Student: The target is dihydrofolate reductase from Cystobacter ferrugineus: MPWHVPEEYAQYLRHVSGQTVIMGRRSWEIFGADLTTTHNLVVSNSSQVKGARAVPSLAQALTRAAETERTIFIAGGASIYAQALERDWVDEMYLSTIHGDYTGDSFFPMWNAADWEAVRREAHARFDFVVWRRRRP

The starting nanobody, numbered sequentially, is: EVQLVESGGGLVQPGGSLRLSCAASGGSFGISIRGWFRQAPGKEREFVAAIFLPDGSTAYADSVKGRFTISADNSKNTAYLQMNSLKPEDTAVYYCAKRTRLFGPDWGQGTLVTVSS

Predicted structure:
């Protein structure tokens, strides 16, 4: 189980409910069963992905997501996050920092905090949640 | 702020063609997706076409594929919708959209297209 803080996961599901979610194939395989109220796009070279619309690239995913007026959430994994940040396609980041000393292979890509402003902070028992907004000149 | 102005709507006979234009100002950061939606009387607004400007990727509603083409001229900050082989079912107010933020698009005020004999 790559996810182990139930309160953090429940908050994530509330944020994305009713909206469009873009993710990579591996993330979809882990989390897809819980995304029952979202419009799901999966970046994959496969032509079919059970329960979601497969697209071959993040660019095509964003293009297809624009078929609706819904908010678009980019929900990982690391490669998808890195692409979106490198191209400056993200307006806000919803980031949780899990309390304690964890060892794992899940990473959020490097980002420059000087380019971002914290606009909401929530302290929880097992995690801190921060909404970061992209600074624009 | 993003401002969008549509033009090119009008009355056309079935089988005819029209070209819609959408001039934009503002919104130079973030993602860059231009789109067209339409709303017929008594119906919900529906997707028509979108173009992702960085690489030219496009999407079309099934009902317009092969008949409509979305394009953009970045030097004029203008998107276009070429509508060919028009049918009475294409009658609607056409809205252009520009999405610079993941939260949602900005909208123009709409241009009426009427396809009638």
């Amino acid at each position: 189980m790559p996810w182990h803080v139930p309160e953090e996961y429940a908050q994530y599901l509330r944020h994305v409910s009713g909206q469009t979610v873009i993710m990579g194939r591996r993330s979809w395989e882990i989390f897809g069963a819980d995304l029952t109220t979202t419009h799901n796009l999966v970046v994959s070279n496969s032509s079919q992905v059970k329960g979601a619309r497969a697209v071959p690239s993040l660019a095509q995913a964003l293009t297809r997501a624009a078929e609706t007026e819904r908010t678009i959430f980019i929900a990982g994994g690391a490669s998808i996050y890195a692409q979106a940040l490198e191209r400056d396609w993200v307006d806000e980041m919803y980031l949780s920092t899990i309390h304690g000393d964890y060892t794992g292979d899940s990473f959020f890509p490097m980002w420059n905090a000087a380019d971002w402003e914290a606009v909401r902070r929530e302290a929880h028992a097992r995690f801190d949640f921060v909404v970061w907004r992209r600074r624009r000149p | 702020e993003v401002q969008l102005v549509e033009s090119g709507g009008g009355l056309v006979q079935p089988g005819g063609s029209l070209r819609l234009s959408c001039a934009a100002s503002g919104g130079s950061f973030g993602i860059s997706i231009r789109g067209w939606f339409r709303q017929a009387p008594g119906k919900e607004r529906e997707f028509v076409a979108a173009i992702f400007l960085p690489d030219g990727s496009t999407a079309y509603a099934d009902s317009v594929k092969g008949r409509f083409t979305i394009s953009a001229d970045n030097s004029k900050n203008t998107a276009y919708l070429q509508m060919n082989s028009l049918k009475p079912e294409d009658t609607a107010v056409y809205y252009c959209a520009k999405r610079t933020r993941l939260f949602g698009p900005d909208w123009g005020q709409g241009t009426l297209v009427t396809v009638s004999s």

Tutor: All structures and binding outcomes here are computed predictions, with no assay behind them.

Student: What should G30K+D55H+A59R+L102I do to complex formation?

Tutor: It is predicted to be disfavoured. In CDR3, I102 keeps the backbone hydrogen bond to target I72 but loses leucine's packing against I72 and I74 and its bond to D91. Binder R59 gains a salt bridge to target E67, yet sits near the like-charged R64. Either change could contribute, and the starting design remains the baseline.

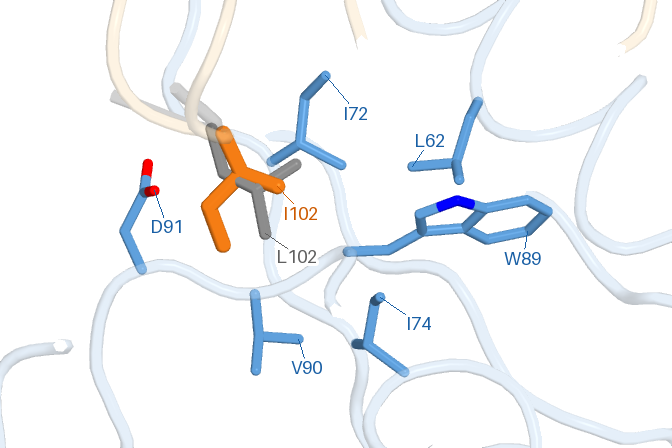
L102I beside target I72, I74 and D91, with the old side chain gray, the new one orange and target residues blue. Dashes in these pictures mark polar contacts in a single prediction; some don't hold up in repeat predictions, and the text doesn't count them.

Student: G104S: keep or toss, binding-wise?

Tutor: Either; predicted binding is unaffected, so the baseline stands. This CDR3 glycine only grazes target E69, and serine makes no lasting contact.

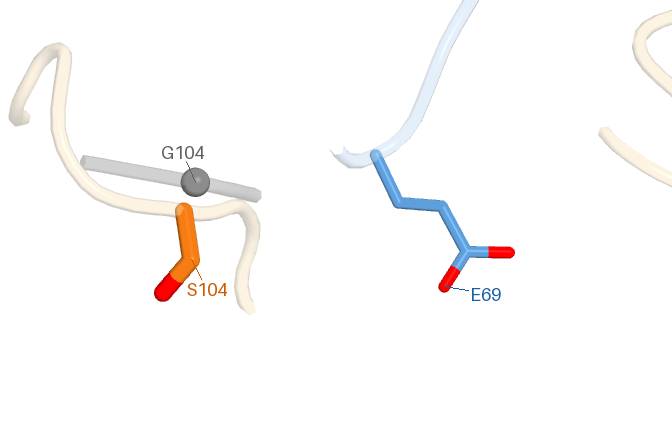
G104S near target E69.

Student: Is it true that I31Q+I33L+F52L+P105G would leave binding unaffected?

Tutor: No, predicted binding drops sharply, and no reliable pose emerges. In the baseline, binder I31, I33 and F52 cover a hydrophobic patch of target A59, L62, A66 and W89, while binder P105 rests on E69. Polar glutamine may suit that patch poorly, and glycine may loosen CDR3, but the effects cannot be separated.

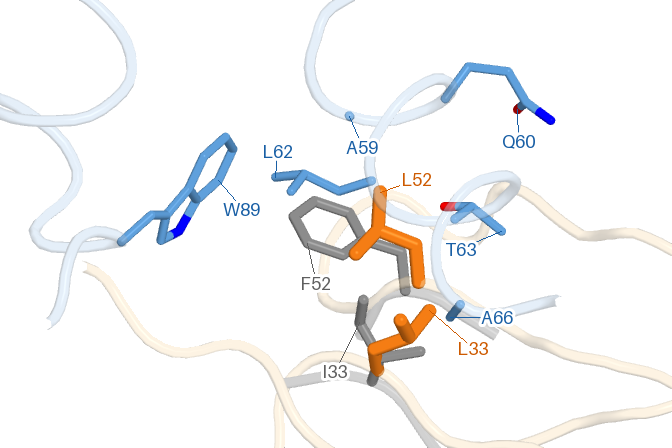
F52L and I33L laid onto the baseline pose, near target A59, L62, A66 and W89.

Student: Is this binder improved by D55Y?

Tutor: It appears so: predicted binding improves, making this the baseline. The CDR2 aspartate hardly reaches target A59, whereas tyrosine lies against both A59 and W89, probably extending the hydrophobic coverage. Binder S57 also gains a hydrogen bond to target T63.

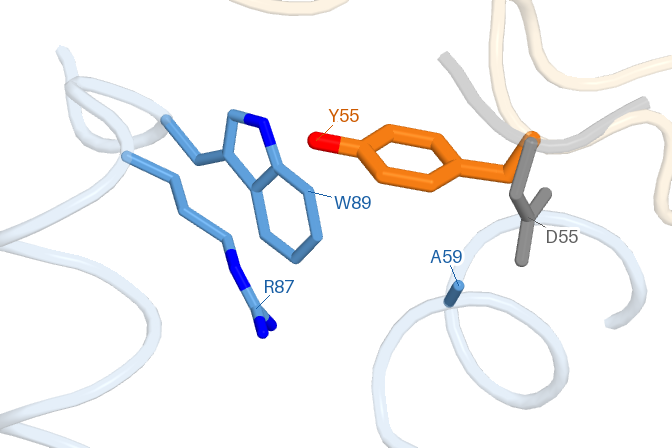
D55Y with target A59, R87 and W89.

Student: How would F52M+A59Q+R99L+L102W affect complex formation?

Tutor: It is predicted to be strongly disfavoured, with no trustworthy pose. In CDR3, R99 normally hydrogen-bonds to the backbone of target T68 and R70, which a leucine side chain cannot do. Tryptophan may also be too bulky for L102's place against target I72 and I74. Both explanations are tentative.

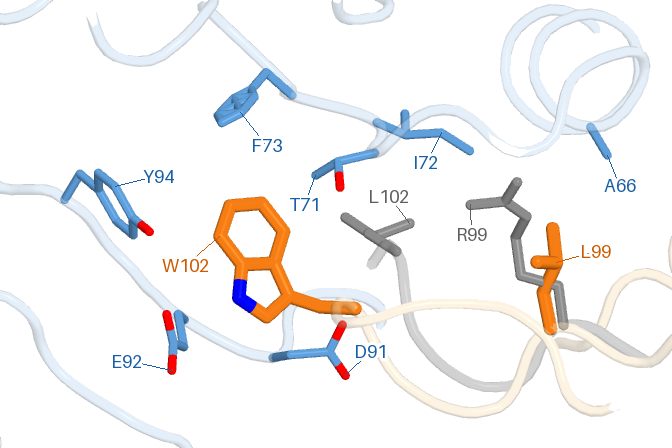
L102W and R99L laid onto the baseline pose, near target T71, I72 and D91.

Student: Keep or toss I31W+F52Y+R99K+F103L?

Tutor: Toss; predicted binding is far worse. K99 lacks arginine's bonds to target T68 and R70, suggesting that positive charge alone is insufficient. Binder Y52 gains a hydrogen bond to target W89 but leaves L62, and binder L103 loses the backbone bond to T71. Binder W31 additionally reaches target R87, but the gains apparently fall short.

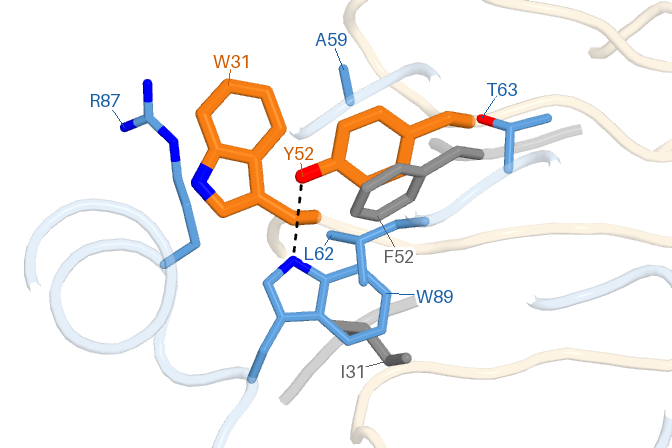
F52Y and I31W with target A59, L62, R87 and W89.

Student: Would F103Y leave binding unaffected?

Tutor: Yes, essentially, by prediction, so we retain F103. Tyrosine preserves the backbone bond to target T71 and adds a hydrogen bond to E92, while losing packing on D91. The new bond may merely replace one that E92 could make with water.

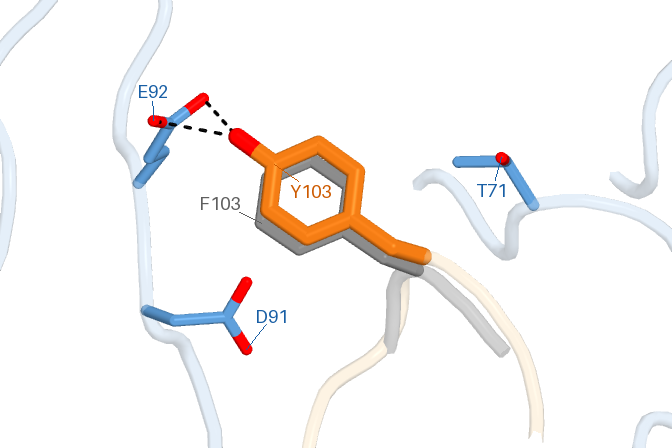
F103Y with target T71, D91 and E92.

Student: Does T100A improve the binder?

Tutor: It appears not; predicted binding is unchanged, as is the baseline. Threonine and alanine both just brush target D91, so this CDR3 side chain probably contributes little.

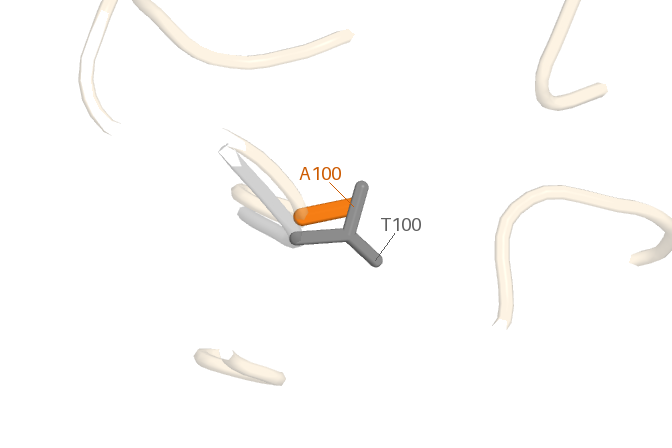
T100A, with no target residue close enough to be drawn.

Student: What do you predict for I33K+Y55F+R101Y+F103Y?

Tutor: Complex formation is predicted to be strongly disfavoured, without a dependable pose. K33 would put a charge where CDR1's isoleucine meets the nonpolar target L62 and A66. R101Y also removes a positive charge beside target D91. F103Y is neutral alone, so suspicion falls mainly on the other mutations.

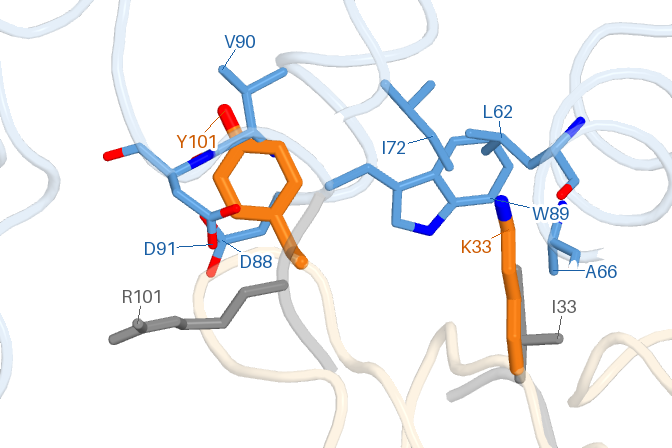
R101Y and I33K laid onto the baseline pose, near target L62, A66 and D91.

Student: F52I: keep or toss?

Tutor: Either; predicted binding is about the same, and F52 stays. Isoleucine touches the same target residues, A59, L62 and W89, so an aromatic ring seems unnecessary. Binder I31 gains contact with target L62, while binder S57 loses its hold on T63.

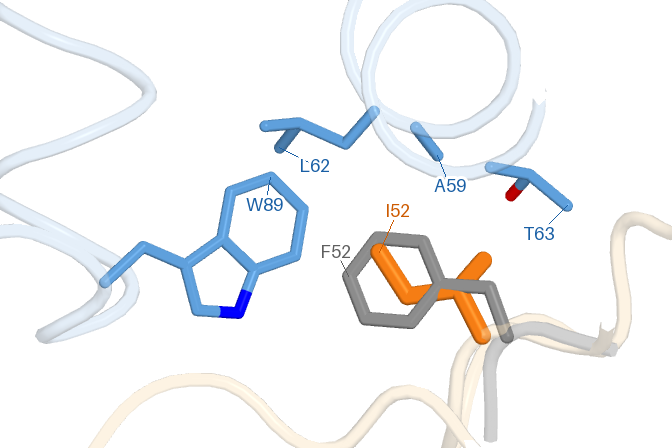
F52I with target A59, L62, T63 and W89.

Student: Is binding unaffected by I33Y+F52Q+A59Q+R99M?

Tutor: No, it is predicted to fall steeply, and the pose is unresolved. Binder Y33 may crowd target L62 and A66, Q52 brings a polar group to the hydrophobic patch, and M99 cannot reproduce arginine's hydrogen bonds. Any of these could be responsible.

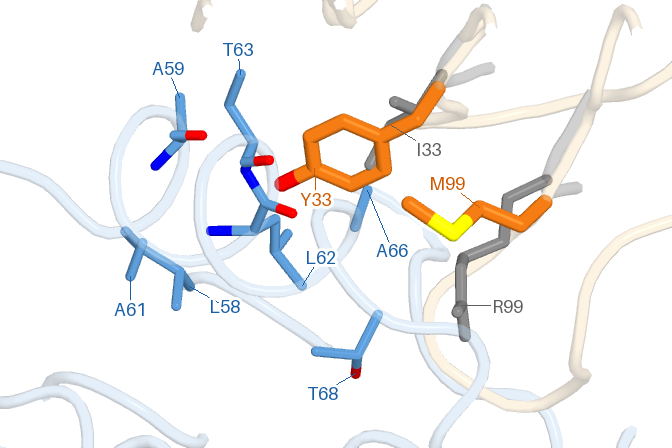
R99M and I33Y laid onto the baseline pose, near target L62, A66 and T68.

Student: Is the binder better with F29S+Y55A+R99P+L102I?

Tutor: It appears not; predicted binding is much worse, with no credible pose. Serine and alanine remove the rings that meet target R136 and W89, respectively. Proline gives up R99's hydrogen bonds and may distort CDR3. Every candidate so far that replaces R99 fares very poorly, though always with other mutations present.

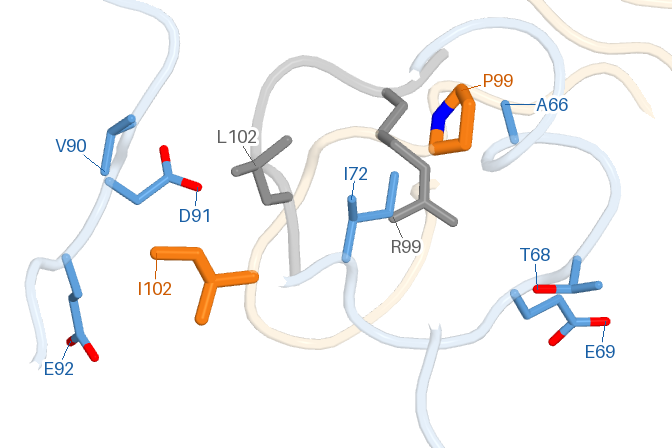
L102I and R99P laid onto the baseline pose, near target T68, I72 and D91.

Student: Predict the effect of F29Y+S57G+A59G+L102V on complex formation.

Tutor: It is predicted to be disfavoured, so the baseline holds. Binder Y29 still meets target R136, but the CDR2 glycines give up the bond to T63 and the packing on R64. V102 no longer reaches target I74, and binder F103 loses its bond to T71. Both losses also occur in the first candidate, with I102, hinting that branching close to the backbone fits poorly here.

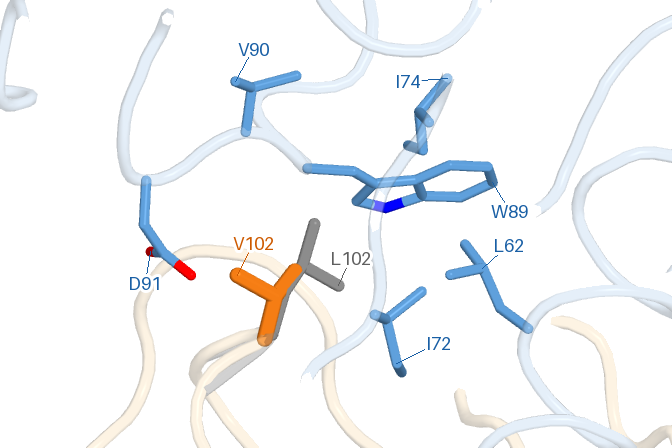
L102V with target I72, I74 and D91.

Student: Keep or toss the binder mutation A59I?

Tutor: Either; predicted binding is unaffected, so alanine stays. Isoleucine adds target T63 and E67 to the existing R64 contact, while binder F103 loses packing on D91 and E92. The extra bulk seems tolerated on this polar surface, without net benefit.

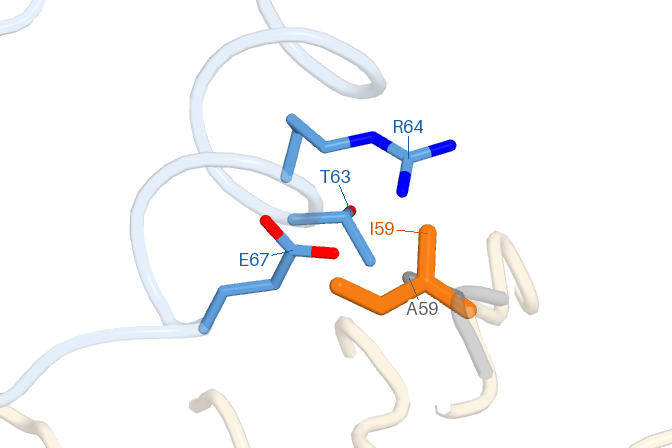
Binder A59I with target T63, R64 and E67.

Student: Would F52L+Y55D+F103Y+G104S leave binding unaffected?

Tutor: No, predicted binding rises, and this becomes the baseline. The restored D55 gives up tyrosine's packing but forms a salt bridge to target R87, which it lacks in the starting design. Binder L52 keeps target A59 and W89, while binder I31 takes up contact with L62. Y103 retains the bond to target T71, and S104 only skims E69.

F103Y and G104S are each neutral alone on earlier baselines. Perhaps leucine lets CDR2 settle so that D55 reaches R87, but no candidate isolates the cause.

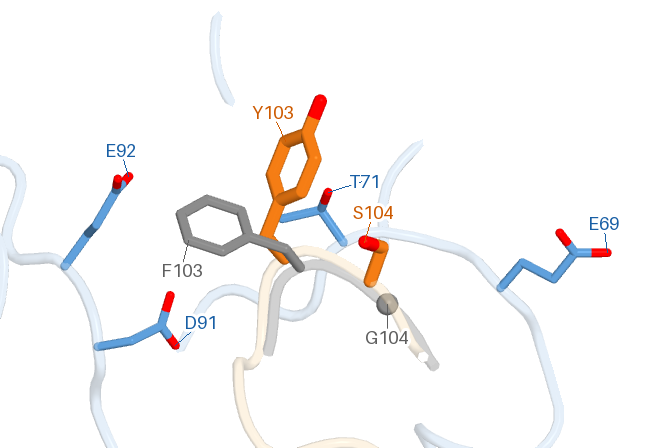
F103Y and G104S with target E69, T71, D91 and E92.

Student: Which design is best overall?

Tutor: That last candidate, which is predicted to bind far better than the start, with a confidently modelled interface. Position 55 is aspartate again, so its net mutations are F52L+F103Y+G104S: EVQLVESGGGLVQPGGSLRLSCAASGGSFGISIRGWFRQAPGKEREFVAAILLPDGSTAYADSVKGRFTISADNSKNTAYLQMNSLKPEDTAVYYCAKRTRLYSPDWGQGTLVTVSS

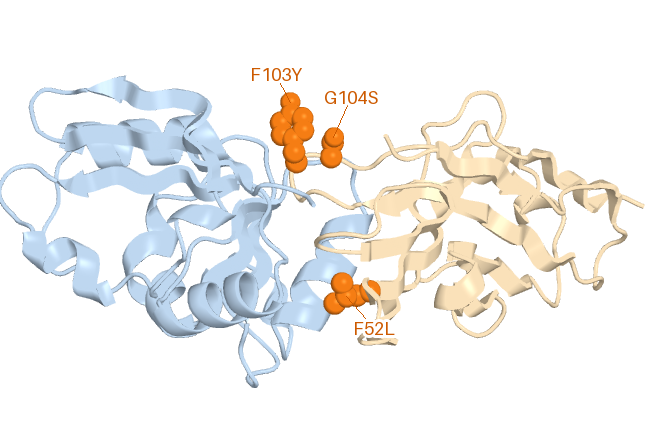
The final complex, with the target pale blue, the binder pale orange and side chains that differ from the start as orange spheres.

Student: What does this target want from a binder?

Tutor: The predictions favour nonpolar side chains at binder positions 31, 33 and 52, covering target A59, L62, A66 and W89. Isoleucine is retained at the first two, while phenylalanine, isoleucine or, in the final combination, leucine serves at 52. Position 55 can offer tyrosine to target W89 or, in the final context, aspartate to R87.

In CDR3, they favour R99 for bonding to the backbone of target T68 and R70, L102 against I72 and I74, and an aromatic residue at 103 with its backbone bonded to T71. Binder F29 meets target R136 and P137. The framework contacts, F37 and F47 with target E67 and R45 and W107 with E69, persist but are never varied. Binder positions 59, 100 and 104 tolerate the single mutations tried.

The predictions argue against replacing R99 or L102, or putting charged or strongly polar groups on the hydrophobic patch, though these warnings all come from combined mutations.